# Minibinder variants against a Nitrospina NERD domain-containing protein

Target sequence: MVSVLRQLGNEYRVIENATVPTPDGIIQIDYLVVSPYGLFVINERNDSGRVRVQAGQREWEVRGMGGGLIYNPLWRNRQAINHIENKLGDLPIASLVVFPNAKLEGIPDGEVVTGRQLLPAIRKARHEVLSAEQQESVLTWFGER

Starting binder sequence: SHSRAVLEFYDREVSQFSGNPGFAESPFLDHYARRFLREQYGPNVDEAAVRAAKEQFRELILQ

Predicted structure:
């Protein structure tokens, strides 16, 4: 998905494999996108088949090869976001989970996307809500990692 | 159809996005819903309440 994210243009800054320390260890963020429109914490899932999206459920069904139950991937992003907010303040941060290899079923949710939906989901937010100073503070904090 | 608390938070934090269908469907709606609930009820946010707050803010944005 990084090659797709590079199509966003120069107003979006992408940090790959960012890390967030927590009391339970380190949470790795696959992609952190920093922009005037907010932050995006993005987790990429490699599950194949058909994923039943149930945003409020602890586990989601995955049908097809290698199927079963997966823990709600939005919860992992939530832990990362909570820690970022504790360190950097209450900034606009969006959670995104992308399934480039799966079909999505269930209740529609703006936070769970296919590979083709990733850029449109990011580009939906066009109001400038982060100053250049706020954006640089985020980049500086993650750049020391 | 919306509580005073929801309308006051909307006017302060969310109304800048009024009339923007892109924002109503964006992943940032979750952020504002959670901020609202933390202000009203503290840090232990109920996930069903998050979904309800997102729907209320989506409705107000598209109004």
């Amino acid at each position: 998905m990084v090659s797709v994210l590079r199509q966003l243009g120069n107003e979006y800054r992408v940090i790959e494999n960012a890390t967030v320390p927590t009391p339970d260890g380190i949470i790795q963020i696959d992609y952190l996108v920093v922009s005037p429109y907010g932050l995006f914490v993005i987790n990429e899932r490699n599950d194949s088949g058909r994923v039943r999206v149930q945003a409020g459920q602890r586990e989601w069904e995955v049908r097809g090869m290698g199927g079963g139950l997966i823990y709600n991937p939005l919860w992992r992003n939530r832990q990362a976001i909570n820690h970022i907010e504790n360190k950097l303040g209450d900034l606009p941060i969006a959670s995104l989970v992308v399934f480039p290899n799966a079909k999505l079923e269930g209740i529609p949710d703006g936070e769970v996307v296919t590979g083709r939906q990733l850029l449109p989901a990011i580009r939906k937010a066009r109001h400038e809500v982060l100053s250049a100073e706020q954006q640089e503070s985020v980049l500086t904090w993650f750049g020391e990692r | 159809s919306h509580s005073r608390a929801v309308l006051e938070f909307y006017d302060r934090e969310v109304s800048q996005f009024s009339g923007n269908p892109g924002f109503a469907e964006s992943p940032f709606l979750d952020h504002y819903a959670r901020r609202f609930l933390r202000e009203q009820y503290g840090p232990n946010v109920d996930e069903a309440a998050v979904r309800a707050a997102k729907e209320q803010f989506r409705e107000l944005i598209l109004q």

The site on the target, a NERD domain-containing protein from Nitrospina, centered on a nonpolar patch around Pro92, Ile93, Ala94, Leu96 and Phe40. Charged target residues Arg78, Glu85, Asp90, Asp109 and Glu111 bordered it, and Lys124, His127 and Val129 formed another edge. The 63-residue binder laid its third helix across the patch and reached that edge with its first.

All structures and binding effects here were computed rather than measured, and may be mistaken. Each mutant was built on and compared with the template, the best binder up to that point.

## The Lys124 edge and the Pro92 patch

Glu25Ala replaced a glutamate in the binder's second helix that only grazed target Gly110 and Lys124. The replacement was computed to be favorable, and this mutant became the template. Ala25 rested against Lys124, and binder Phe28 and Lys54 gained contacts, although Gln16 and His31 lost hydrogen bonds. A shorter side chain may have let the helix settle differently.

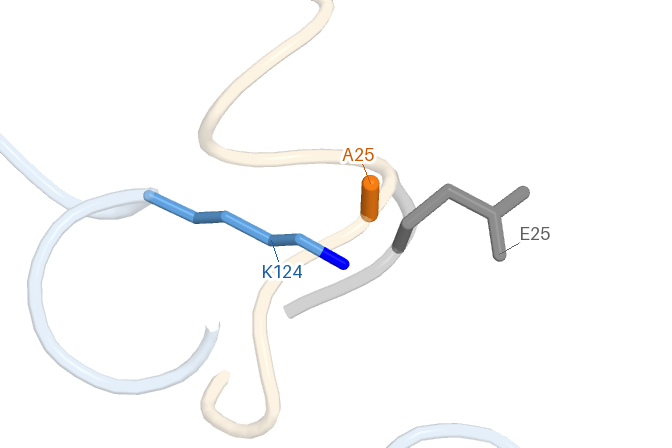
Glu25Ala is shown beside target Lys124, with the old side chain gray, the new one orange and the target blue. Dashes in these pictures mark polar contacts in a single prediction; the text counts only contacts that most of the models share.

Phe28Leu+His31Phe altered the third helix, where Phe28 spread across target Tyr37 to Phe40, Pro92 to Ala94 and Ala125, and His31 touched Pro92. Predicted binding hardly moved, and the pair was not kept. Leu28 held only the Pro92 to Ala94 stretch, while Phe31 lay along target Asp90 to Pro92. Their separate effects could have been small or could have cancelled.

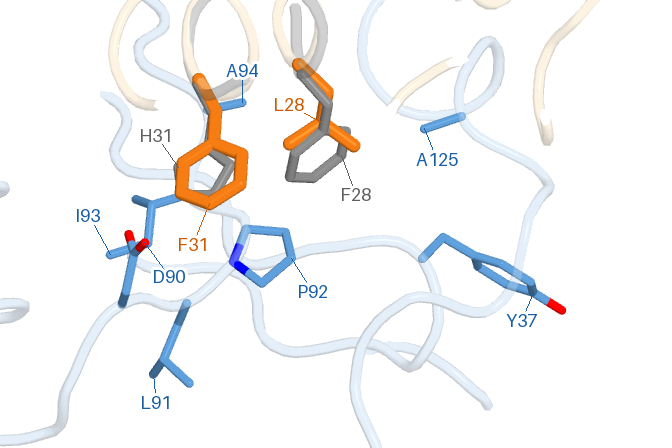
Phe28Leu+His31Phe is shown with target Tyr37, Asp90 to Ala94 and Ala125.

Arg35Tyr exchanged a third-helix arginine that scarcely reached target Asp90. By the score, this mutant was inferior. Tyr35 did lie against Asp90, but the added contact probably failed to repay the loss of a positive charge near that carboxylate.

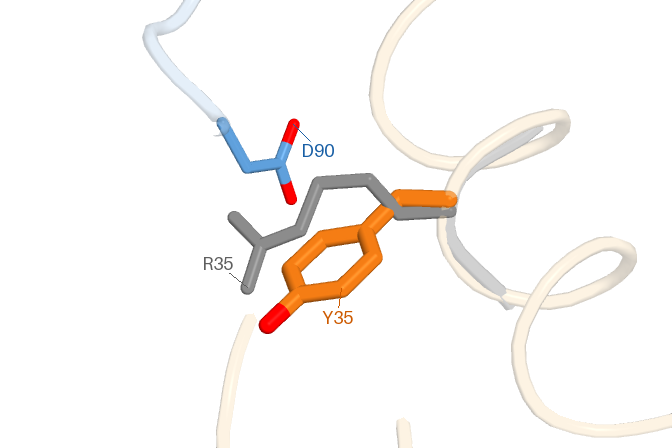
Arg35Tyr is shown beside target Asp90.

Ala25Tyr put a large ring where the binder's methyl group had met target Lys124. It was computed to be neutral, so alanine stayed. Tyr25 formed a backbone hydrogen bond with Lys124, and the position seemed to have room for bulk without rewarding it.

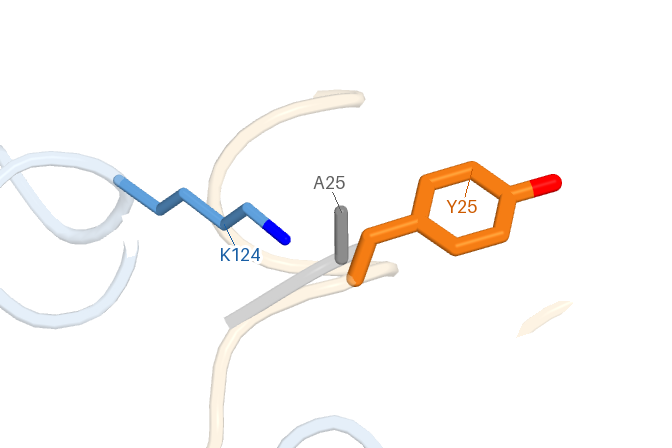
Ala25Tyr is shown beside target Lys124.

Phe23Asp replaced a second-helix ring that had only marginal contact with target Lys124. The change was predicted to diminish binding. Asp23 made no closer contact, and binder Phe17 and Ala25 came away from the target. Phe23 may have supported the binder's own fold, positioning those residues in a way a small charged group could not.

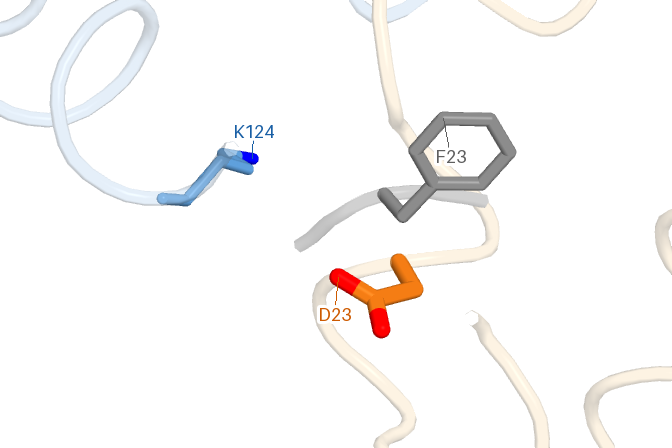
Phe23Asp is shown near target Lys124, with the old binder laid onto the new pose.

His31Phe, now alone, changed the binder ring that sat on target Pro92. The mutant was level with the template by the score and was set aside. Phe31 touched target Glu85 and Leu91 to Ile93, but binder Asp30 and Arg38 lost salt bridges to target Arg78 and Asp90, and binder Glu47 paired with Arg78 instead. Broader packing was perhaps offset by the rearranged charge pairs.

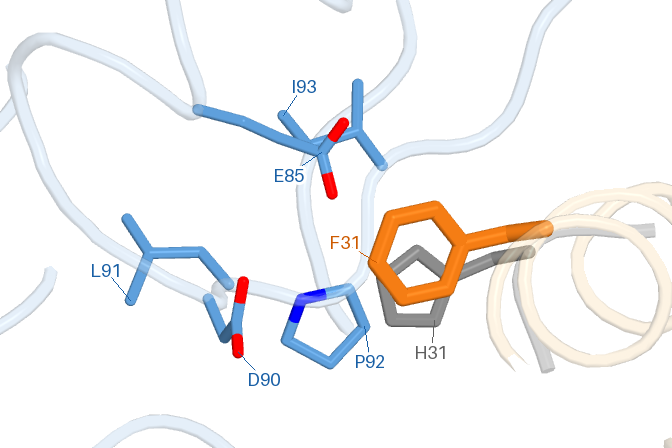
His31Phe is shown with target Glu85 and Asp90 to Ile93.

Gly22Ile added a branched side chain to a second-helix position that just brushed target Lys124. This was computed to be strongly unfavorable. The binder could not be placed reliably, so no new contacts could be read. Isoleucine, which restricts backbone angles, may have strained a conformation that glycine allowed.

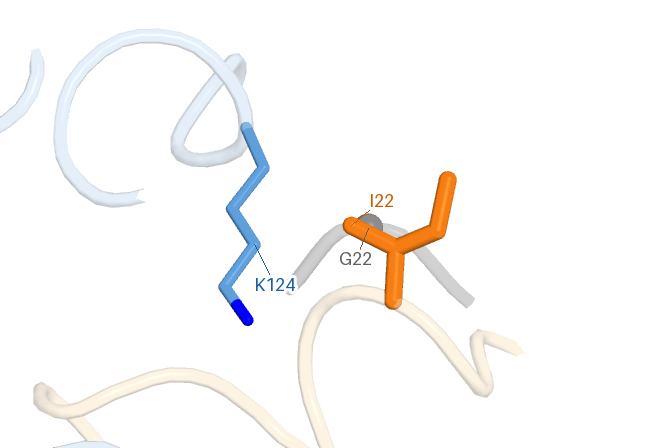
Gly22Ile is shown near target Lys124.

## Asp90, His127 and the surface between them

Arg35Lys kept the positive charge at the binder position that had skimmed target Asp90. It was predicted to boost binding and was carried forward. Lys35 lay against Asp90 and formed a salt bridge with it, while binder Arg38 gave up its own. Taken with the tyrosine result, this suggested that both charge and side-chain geometry mattered here.

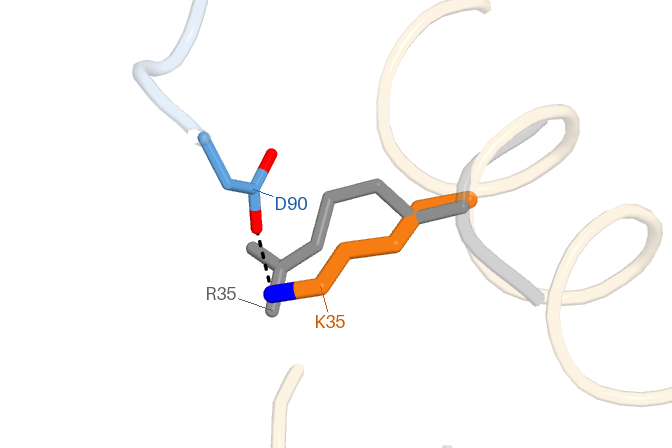
Arg35Lys is shown beside target Asp90.

Phe17Tyr added a hydroxyl to the first-helix ring that rested on target His127 and Val129. The result was inferior by the score. Tyr17 touched the same residues, so the contacts did not explain the loss.

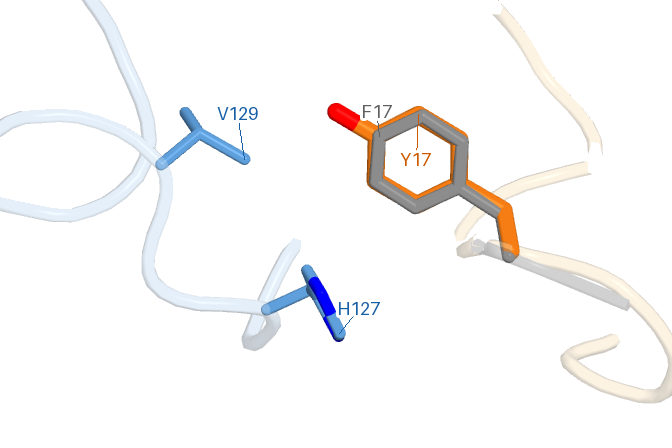
Phe17Tyr is shown with target His127 and Val129.

Gly22Asp+Phe28Leu changed both the glycine near target Lys124 and the ring covering the central patch. Together the replacements were computed to be favorable, and both entered the template. Asp22 leaned on Lys124, and Leu28 kept target Pro92 to Ala94 while giving up the ring's wider reach. Binder Arg38 regained its bridge to target Asp90. An acid near lysine was a plausible benefit, though no salt bridge formed between them, and neither replacement was tested alone.

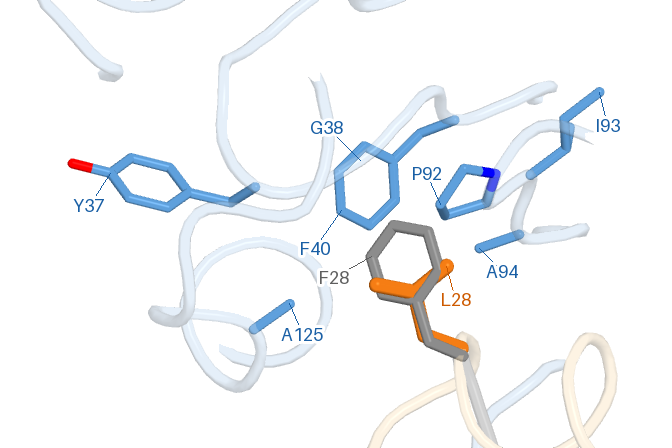
Phe28Leu is shown with target Tyr37, Gly38, Phe40, Pro92 to Ala94 and Ala125.

His31Tyr replaced a histidine that, in this template, touched target Pro92 and hydrogen-bonded to the backbone of Leu91. Predicted binding was essentially unchanged, and histidine remained. Tyr31 lay along target Asp90 to Pro92 and bonded to Asp90 instead, while binder Arg38 lost its bridge to target Glu85. The polar contacts appeared to trade about evenly.

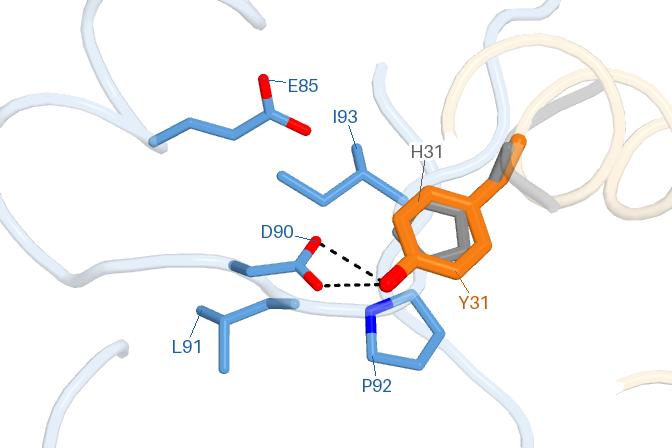
His31Tyr is shown with target Glu85 and Asp90 to Ile93.

Ala25Asp returned an acid to the binder position lying against target Lys124. The score did not separate it from the template, which was retained. Asp25 kept the same contact, suggesting that negative charge alone had not been the original glutamate's drawback.

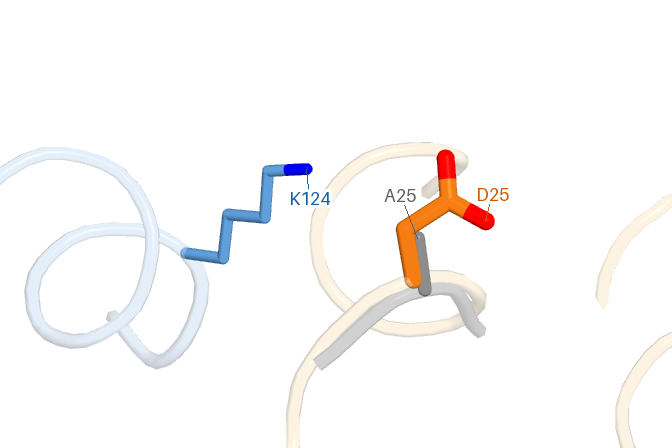
Ala25Asp is shown beside target Lys124.

## Around Glu111

Asn20Glu+Asp30Asn changed a loop residue touching target His127 and a third-helix acid that bridged to target Arg78 while sitting close to Glu111. The pair was computed to be neutral and was not adopted. Glu20 hydrogen-bonded to His127 and Asn30 to Glu111, but the Arg78 bridge disappeared. New bonds and relief of repulsion may have balanced that loss.

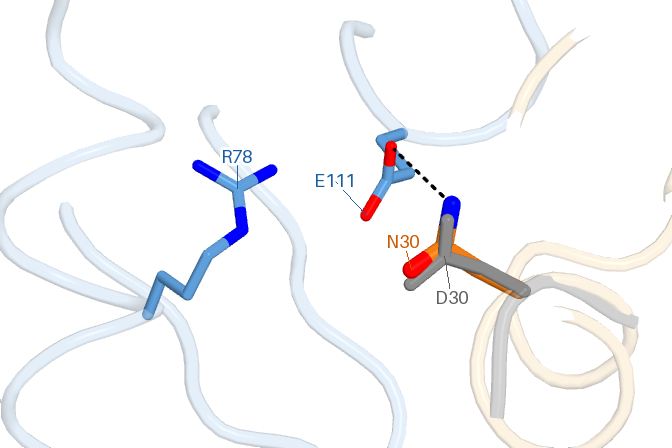
Asp30Asn is shown with target Arg78 and Glu111.

Pro27Leu replaced the proline at the start of the third helix, which sat on target Ala94, Leu96 and Glu111. Binding was predicted to diminish. Leu27 additionally reached target Phe40 and Ala121, but binder Leu28 shifted off target Ile93 and Ala94 toward Phe40. The larger side chain probably displaced its neighbor, and proline's rigidity may also have been missed.

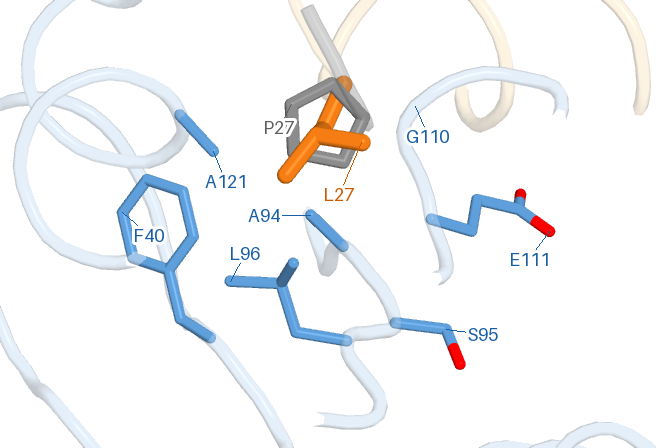
Pro27Leu is shown with target Phe40, Ala94 to Leu96, Glu111 and Ala121.

## The His127 edge and the charged border

Phe17Met put a flexible chain in place of the ring on target His127 and Val129. It was comparable by the score and was not kept. Met17 touched only His127, while binder Asn20 and Asp22 gained polar contacts with target Arg126, which may have compensated.

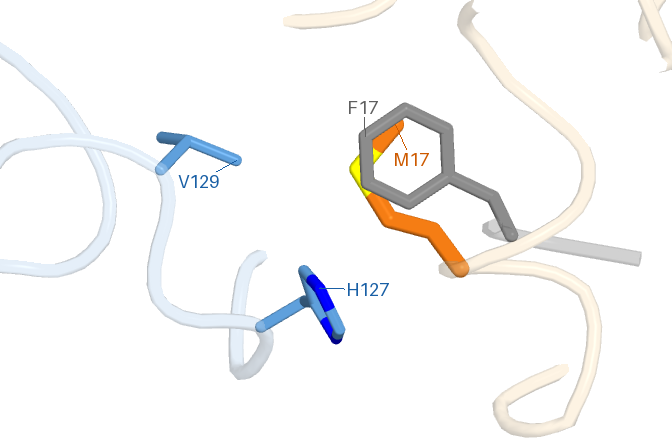
Phe17Met is shown with target His127 and Val129.

Phe17Tyr was tried again on the newer template, where the ring still met target His127 and Val129. This time it was computed to be neutral, and phenylalanine stayed. Tyr17 kept only His127, and binder Phe23 reached target Ala125. The hydroxyl's cost apparently depended on the surrounding sequence.

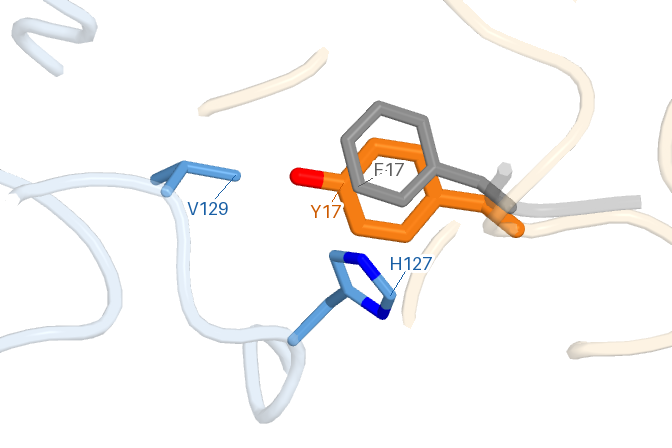
Phe17Tyr is shown beside target His127 and Val129.

Phe17Glu+Arg34Asp placed acids at that same first-helix position and at a third-helix arginine that lay against target Arg78 despite their like charges. The mutant was far inferior by the score, and no dependable model of the complex emerged. Lost nonpolar packing at 17 or added negative charge near the target's acidic border could have been responsible, but the two could not be separated.

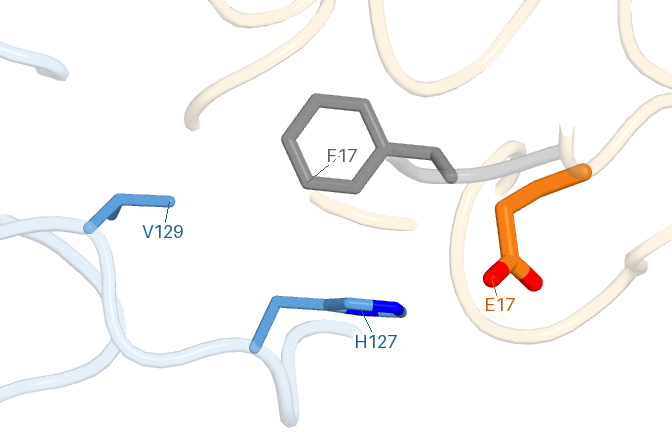
Phe17Glu is shown with target His127 and Val129, with the mutant laid onto the earlier design's pose.

Asn20Thr+Ala25Trp changed the binder residues resting on target His127 and Lys124, respectively. No appreciable shift in binding was predicted, and the template stood. Thr20 and Trp25 kept the same partners, so much of the large ring probably remained in solvent.

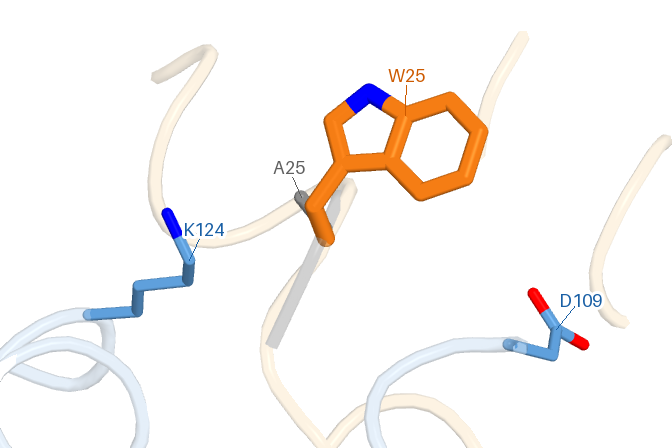
Ala25Trp is shown with target Asp109 and Lys124.

Arg38Phe removed a third-helix charge that bridged to target Glu85 and Asp90. The replacement was computed to be neutral and was not carried forward. Phe38 found no lasting contact with the target. The bridges were probably worth little, as is common for charge pairs exposed to water.

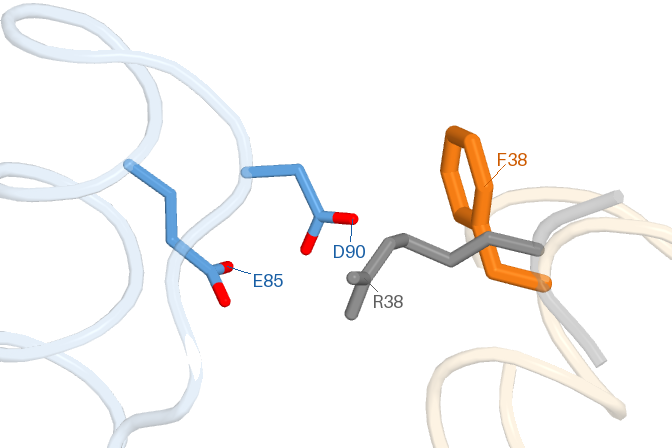
Arg38Phe is shown with target Glu85 and Asp90.

## The whole interface

The best design carried Gly22Asp+Glu25Ala+Phe28Leu+Arg35Lys and was far superior to the start by the score.

Final binder sequence: SHSRAVLEFYDREVSQFSGNPDFAASPLLDHYARKFLREQYGPNVDEAAVRAAKEQFRELILQ

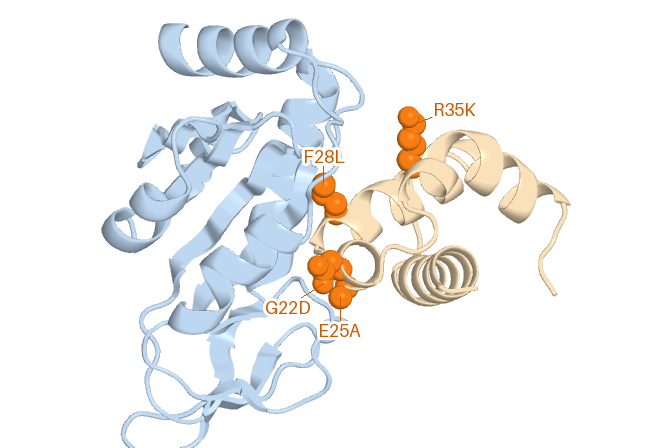
The final complex is shown with the target pale blue, the binder pale orange and the side chains that differ from the start as orange spheres.

The predictions favored a binder with a compact nonpolar center: Pro27 on target Ala94 and Leu96, and leucine or phenylalanine at 28 over target Pro92 to Ala94. Beside them, binder position 31 accepted histidine, phenylalanine or tyrosine. At target His127 and Val129, nothing tried surpassed binder Phe17, although methionine matched it.

Around the border, the predictions favored lysine at binder position 35 near target Asp90, though its salt bridge did not persist in the final model. Near target Lys124, they preferred alanine to glutamate at binder position 25, which otherwise tolerated varied side chains, and favored Asp22 in combination with Leu28. The salt bridges of binder Arg38 appeared dispensable.

The binder changes to avoid, by these predictions, were isoleucine at 22, aspartate at 23, leucine at 27, tyrosine at 35, and acids at 17 and 34 together. Touching more of the target was not by itself enough to boost predicted binding.